Design review of a minibinder against a RanBP2-type domain-containing protein from Ectothiorhodospiraceae

Target sequence: MKCIYSSHSPLLVSHMRNLLEAAGIRCQTRNMGLAGAAGELPPTAIWPELWVEREIDYQRAEQLVEEAQRDPPPGQSWRCPDCGETLEAQFDQCWQCGAERPR

Starting binder, 77 residues: GRLVEVLRIERKKYRLVYIPYQLKGGNYRTVLKIFDKKGREVYAVNMAIEPEFIDKYAEQVENLPEAEIEAMVKAAQ

Here is the predicted structure of the unmutated complex.
């Protein structure tokens, strides 16, 4: 088996595990019990890891993880007319107050 | 994309915002944002998500340990 994703955040590793499992890829996590005292980053050697079990799945798993993290296309941000929040281009509504994006 | 259900969580040192949304093609993504108490965005991540896991991930965000939040913020520095 092969480690295809690692992060200091168990949340992100758990997210990627769910993504691969939904695609029918057998995987398991390691080092999920990290708890940095006072919010310190642990050494990378003990970061949470996501391991894919079958060699036939390695390339597809790596591609899915990479695509999942790909930034949305750039676009013009906009300001909510109701609450003043600055919204990224991918949002059709203000996530702060629910207002629709102006035309 | 269209918002699904935004979750806002007040924590001791930070405010978290979890923003699931649906793209025109029907695929889903989520954004997790972390703000400090001055309102500054100190962490963000945007990732694809299968819709059946939106609520599970929301629960994980609600239950994030403070130490993990601090580590996420530090890693973004």
């Amino acid at each position: 088996m092969k480690c295809i994703y690692s992060s200091h955040s168990p949340l992100l590793v758990s997210h990627m595990r769910n993504l691969l499992e939904a695609a029918g890829i057998r995987c398991q996590t390691r080092n999920m019990g990290l708890a940095g005292a006072a919010g310190e980053l642990p050494p990378t050697a003990i970061w949470p890891e996501l391991w894919v079990e079958r060699e036939i799945d390695y390339q597809r798993a790596e591609q899915l993880v990479e695509e999942a993290q790909r930034d949305p296309p750039p676009g013009q941000s906009w300001r909510c007319p109701d609450c003043g929040e600055t919204l990224e281009a991918q949002f059709d509504q203000c996530w702060q107050c629910g207002a629709e994006r102006p035309r | 994309g269209r918002l699904v259900e935004v979750l806002r969580i007040e924590r001791k040192k930070y405010r978290l915002v979890y923003i699931p949304y649906q793209l025109k093609g029907g695929n889903y993504r989520t954004v997790l944002k972390i703000f400090d108490k001055k309102g500054r965005e100190v962490y963000a991540v945007n990732m694809a998500i299968e819709p059946e896991f939106i609520d599970k991930y929301a629960e994980q965000v609600e239950n994030l340990p403070e130490a993990e939040i601090e580590a996420m913020v530090k890693a973004a520095q």

The site had two main patches. On the target's loops, Phe91 and Trp95 met the binder's N-terminus and sheet, with target Glu88 and Glu100 supplying salt bridges. On a target helix, Leu11, Leu12 and His15 met the binder's fourth strand and helices, while nearby target Ala68 offered backbone hydrogen bonds. All structures, and all gains, losses and neutral results, were computed rather than measured.

G1Y + V17L + M47F was far less likely to bind than the starting design, by the model. Binder Gly1 had made backbone hydrogen bonds with target Gln90 and Asp92, Val17 had rested against target Trp95, and Met47 had covered target Leu12 and His15. The mutant could not be placed reliably. Added bulk may have crowded the interface, but no single mutation could be blamed.

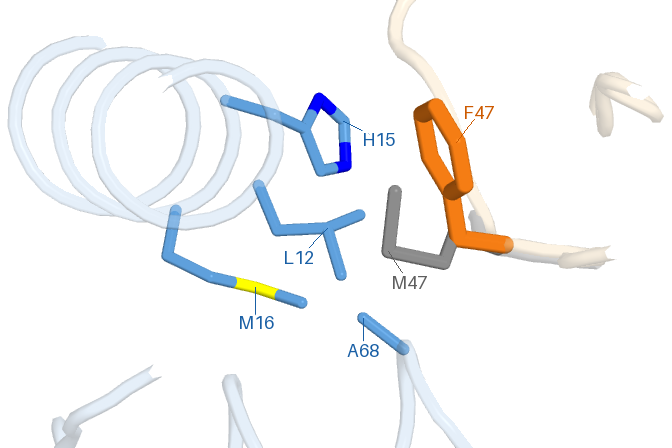
Binder M47F beside target Leu12, His15, Met16 and Ala68, with the old side chain gray, the new one orange and target residues blue. Throughout, dashed lines are the polar contacts of just the one model drawn; the description keeps to bonds found in a majority of the models.

Y21S + A67H was predicted to impair binding severely. On the binder's second strand, Tyr21 had spanned target Gln90 and Phe91, whereas serine reached only Phe91. Binder position 67 merely grazed the target before and after. Loss of the aromatic ring seemed the likelier cause, despite a new hydrogen bond from binder Asn46 to target Gln90.

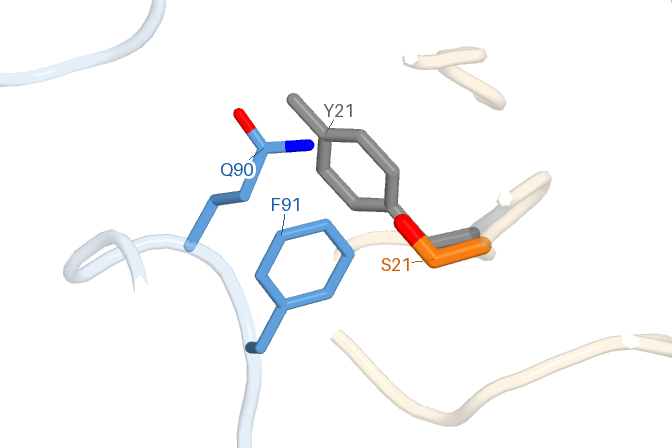
Binder Y21S beside target Gln90 and Phe91.

R8L + M47W left predicted binding about unchanged and was not kept. Binder Trp47 preserved methionine's packing against target Leu12 and His15 and added a hydrogen bond to His15, while binder Leu8 lost arginine's bond to the backbone of target Trp95. The effects may have cancelled, or both may have been small.

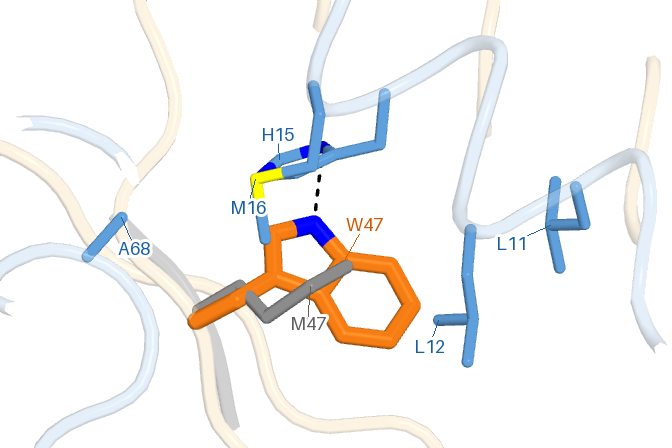
Binder M47W among target Leu11, Leu12, His15, Met16 and Ala68.

With L32W + F35A, the modelled interface deteriorated. On the binder's third strand, Trp32 gained packing against target Leu11, but Ala35 lost phenylalanine's contact with target Trp95. Binder Leu3 also lost its backbone hydrogen bond to target Gln93. Uncovering part of the target's tryptophan may have cost more than the new packing returned.

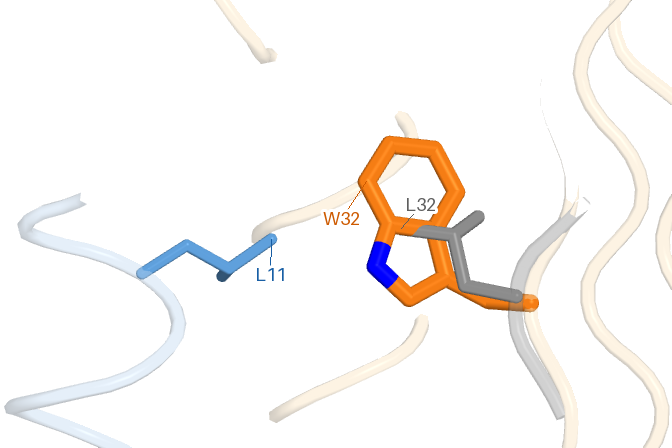
Binder L32W beside target Leu11.

R8K + Y57H was expected to be a stronger binder and became the best design so far. Where binder Arg8 had bonded to the backbone of target Trp95, lysine bonded to the backbone of target Gln96 and lay against that residue. In the binder's first helix, His57 kept tyrosine's contacts with target Leu11 and His15. The shorter lysine may have suited the target loop better, though neither mutation was tested alone. Both were carried forward.

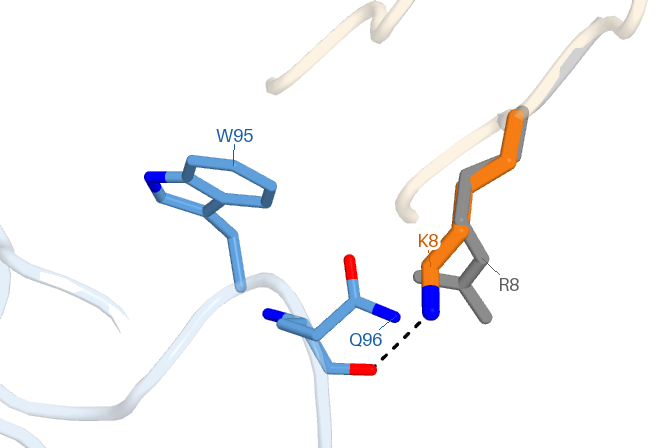
Binder R8K beside target Trp95 and Gln96.

K8M + L64F was far inferior to that new design by the score. Binder Met8, lacking lysine's amino group, lost the hold on target Gln96. Binder Phe64 reached target Pro10 as well as Leu11, but nearby binder Glu68 lost its hydrogen bonds to target Ser9 and the Leu11 backbone. The extra nonpolar contact apparently did not repay these polar losses.

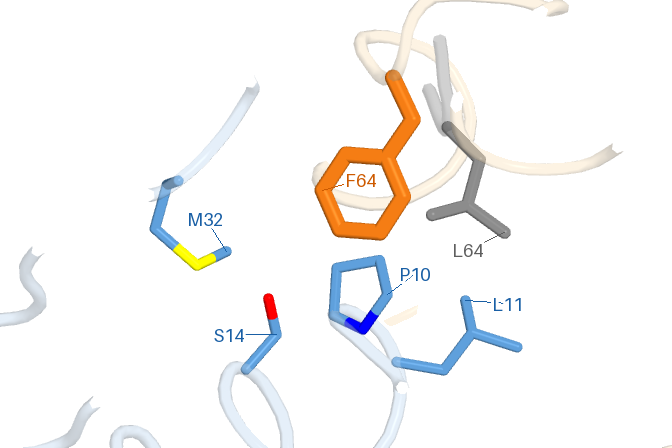
Binder L64F near target Pro10, Leu11, Ser14 and Met32, with the old binder laid onto the new pose.

M47Y + A48F + K74R made binding much less likely, by the model, and gave no dependable complex. Binder Met47 had touched target Leu12, His15 and Met16, and binder Lys74 had touched target Leu41. Binder Ala48 had sat against target Ala68, its backbone bonded to that residue and to His15. Such a close approach may have left no room for a phenyl ring.

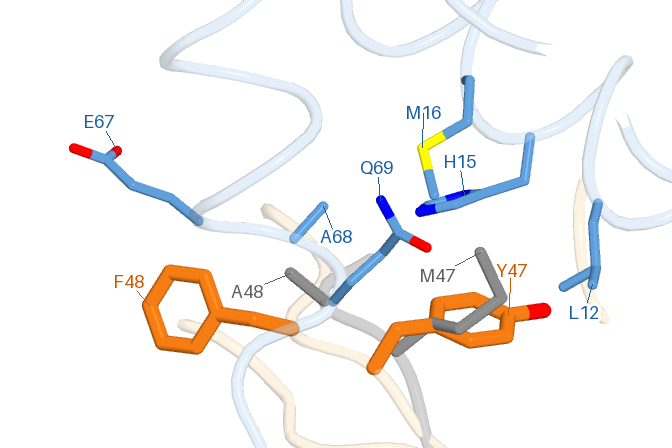
Binder M47Y and A48F near target Leu12, His15, Met16 and Ala68.

M47Y + A71Y was about level with the best design so far and was not retained. Binder Tyr47 held target Leu12 and His15 but not Met16, and binder Val45 lost target Leu12. Binder Tyr71, replacing an alanine at the fringe, packed against target Leu34 and bonded to the Ala35 backbone. Tyrosine could thus be accommodated at 47, which cast suspicion on A48F or K74R in the preceding mutant.

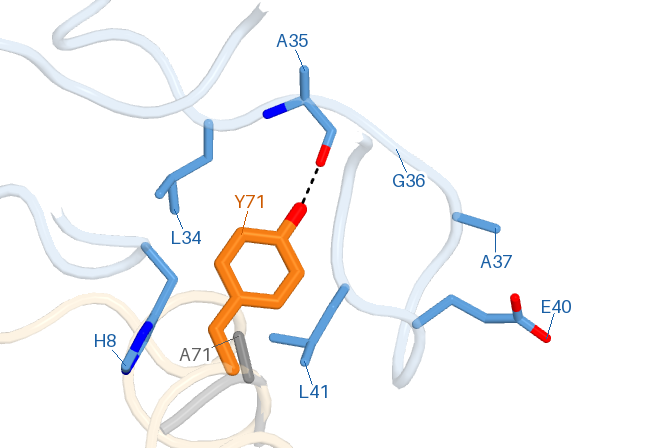
Binder A71Y near target His8, Leu34, Ala35 and Leu41.

The modelled interface deteriorated sharply with G1K + N46H + A48M. Binder Lys1 lost glycine's backbone bonds to target Gln90 and Asp92, and binder Leu3 lost its bond to target Gln93. Binder Met48 stayed paired with target Ala68 but gave up the bond to His15, while binder His46 settled against target Pro72, which asparagine had only brushed. Disturbed backbone pairing at both patches was a plausible explanation.

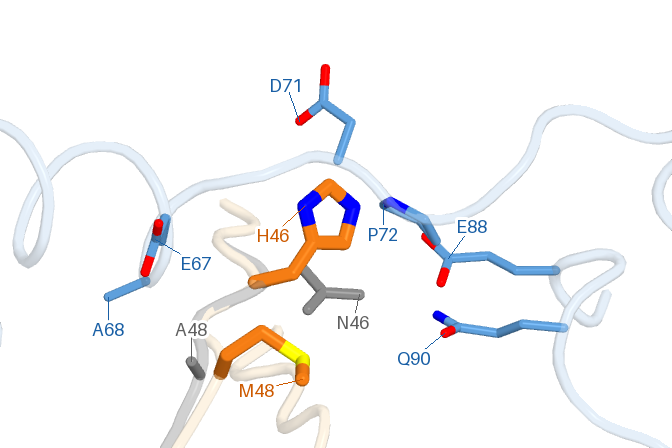
Binder A48M and N46H near target Ala68, Pro72 and Gln90.

G1K + V6F + R29W was expected to be a much weaker binder. The backbone bonds of binder residues 1 and 3 disappeared again, leaving Lys1 simply resting against target Asp92. Binder Phe6 touched target Trp95 as valine had. Binder Trp29 lay against target Ala68 and Arg70 without arginine's hydrogen bonds to their backbone. Packing appeared to be a poor substitute for those polar links.

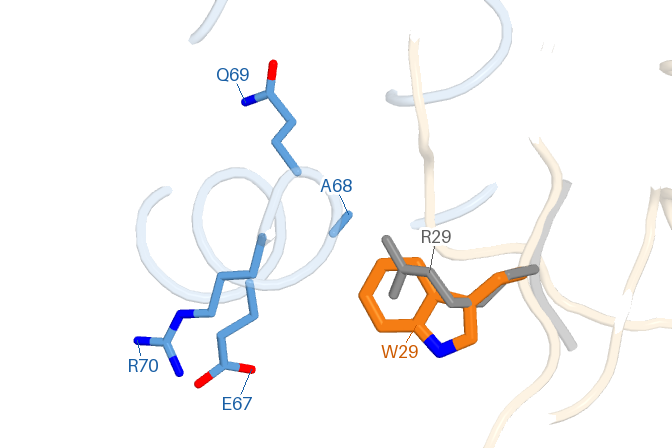
Binder R29W beside target Glu67, Ala68, Gln69 and Arg70.

K8L + E68V + K74Q was predicted to impair binding greatly. Binder Leu8 lost the bond to target Gln96, while Gln74 kept lysine's contact with target Leu41. Binder Val68 still touched target Pro10 but could not bond to Ser9 or the Leu11 backbone. A carboxylate suits the exposed backbone amides at the start of a helix, so removing the glutamate probably contributed.

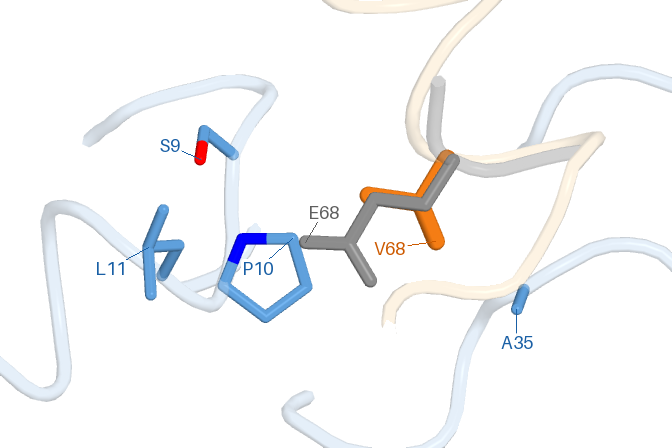
Binder E68V beside target Ser9, Pro10, Leu11 and Ala35.

L3W + I19F + V61L was far inferior by the score, and its position on the target was uncertain. Binder Leu3 and Ile19 had both fitted against target Phe91 and Trp95, and binder Val61 against target Leu11. Every replacement was larger, so overpacking was possible, but there were no reliable contacts to confirm it.

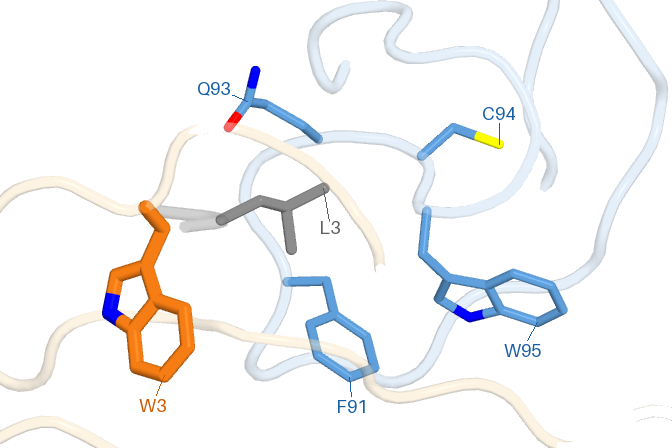
Binder L3W near target Phe91, Gln93 and Trp95, with the mutant laid onto the earlier design's pose.

For E68V + A75M, the model made binding far less likely. In the binder's second helix, Met75 kept alanine's contacts with target His8 and Leu41 and added target Trp47. Binder Val68 again lacked the bonds to target Ser9 and Leu11. A repeated loss with a different partner mutation strengthened the case for glutamate, without isolating it.

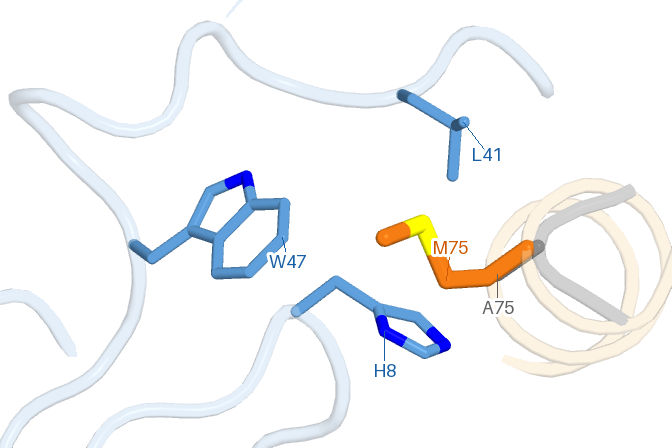
Binder A75M beside target His8, Leu41 and Trp47.

L3I + K33M + M72Q was expected to be a far weaker binder. Binder Ile3 kept leucine's packing but lost the backbone bond to target Gln93. Binder Met33 still lay against target Trp95 but, being uncharged, forfeited the salt bridge to Glu88. Binder Gln72 exchanged contact with target His8 for a hydrogen bond to Ser9. The lost polar links around the aromatic patch were the likeliest cause.

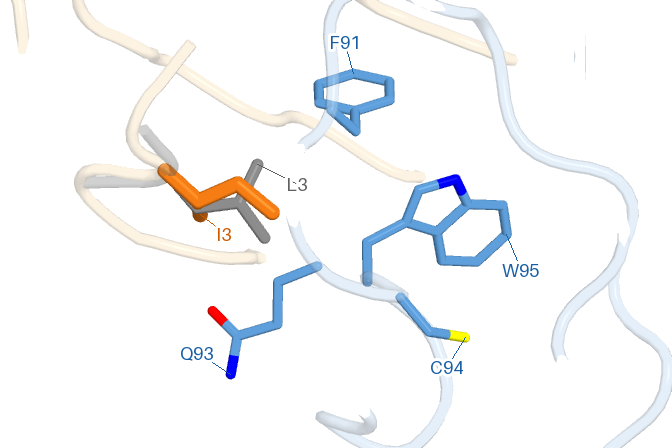
Binder L3I beside target Phe91, Gln93, Cys94 and Trp95.

With T30W + E59R + E70Y, the modelled interface improved, and all three mutations were carried forward in the best design so far. Binder Thr30 had made no lasting contact, but tryptophan reached from the third strand to pack against target Leu12 and His15 and hydrogen bond to His15. Binder Tyr70 kept glutamate's contact with target Gly39 and added a bond to its backbone. Binder position 59 stayed off the interface. The aromatic additions, each combining packing with a hydrogen bond, plausibly outweighed the loss of binder His57's contact with target His15 and binder Gln60's bond to target Ser14.

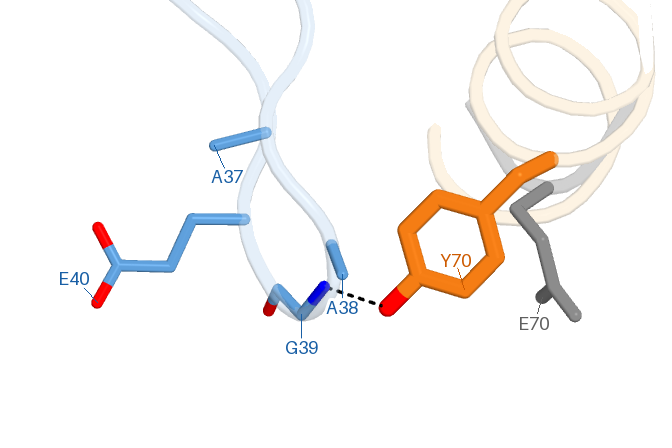
Binder E70Y beside target Ala37, Ala38, Gly39 and Glu40.

K33Y + A71R was predicted to impair binding heavily relative to that design, and no trustworthy complex emerged. Binder Lys33 had paired its charge with target Glu88 while lying against Trp95, and tyrosine could not supply that charge. Binder Ala71 had only skimmed target His8 and Leu41, so arginine's part was unclear.

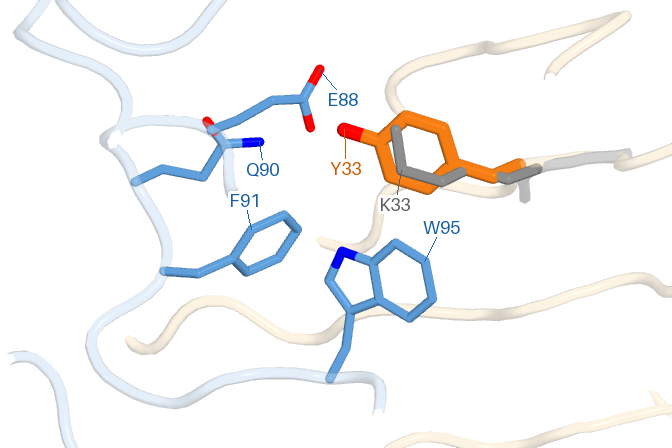
Binder K33Y near target Glu88, Gln90, Phe91 and Trp95, with the mutant laid onto the earlier design's pose.

V17P + K74L was much less likely to bind, by the model, which found no settled placement. Binder Val17 had touched target Trp95, and binder Lys74 target Leu41. Proline lacks a backbone amide hydrogen and may have disrupted the binder's second strand, though the leucine could not be cleared.

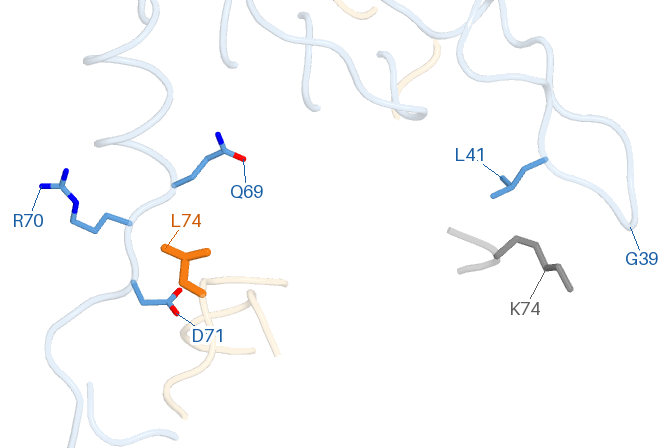
Binder K74L near target Gly39 and Leu41, with the mutant laid onto the earlier design's pose.

K33Y + E50L + A71R was far inferior by the score and likewise lacked a reliable arrangement. Binder Glu50 had no persistent target contact in the best design so far. Replacing it did not rescue the other two mutations, which again removed the binder's salt-bridge partner for target Glu88.

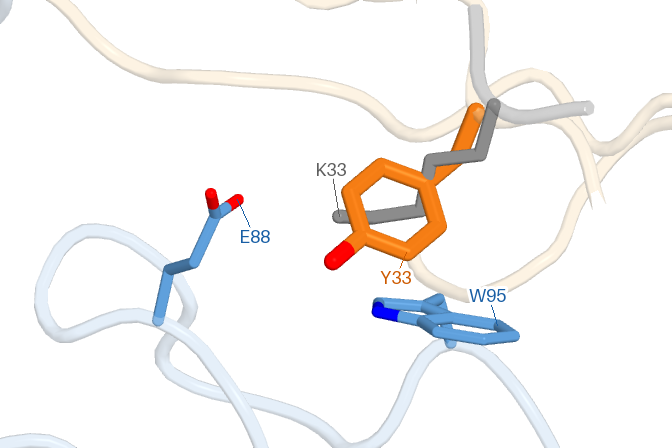
Binder K33Y near target Glu88 and Trp95, with the mutant laid onto the earlier design's pose.

The best design overall carried R8K + T30W + Y57H + E59R + E70Y. It was expected to be a far stronger binder than the start, and its interface was predicted with confidence.

Final binder sequence: GRLVEVLKIERKKYRLVYIPYQLKGGNYRWVLKIFDKKGREVYAVNMAIEPEFIDKHARQVENLPEAEIYAMVKAAQ

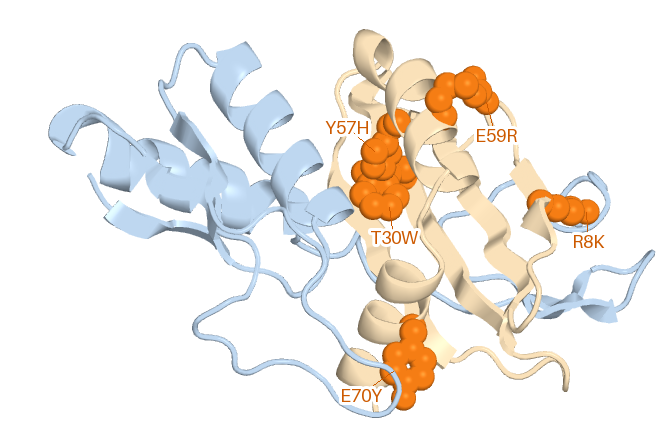
The whole final complex, with the target pale blue, the binder pale orange and side chains that differ from the start as orange spheres.

At target Phe91 and Trp95, the predictions favored a nonpolar surface built from binder Leu3, Val6, Val17, Ile19, Tyr21, Val31 and Phe35. Polar links surrounded it: the backbones of binder Gly1 and Leu3 bonded to the target loop, binder Lys8 reached target Gln96, and binder Arg2 and Lys33 offered positive charges to target Glu100 and Glu88.

Around target Leu11, Leu12 and His15, they favored large side chains at binder positions 30 and 47, with tryptophan at 30 and methionine at 47, where tryptophan and tyrosine also appeared tolerable before Trp30 was introduced. They also favored binder Glu68 at the start of that target helix, binder Tyr70 at target Gly39, and a small Ala48 and hydrogen-bonding Arg29 on the binder opposite target Ala68. Because mutations always came in groups, these preferences remained inferences. The predictions generally disfavored enlarging or trimming the side chains around the target's aromatic pair, adding bulk at binder positions 1 and 48, putting proline in the sheet, and trading the polar links of binder positions 29, 33 and 68 for packing alone.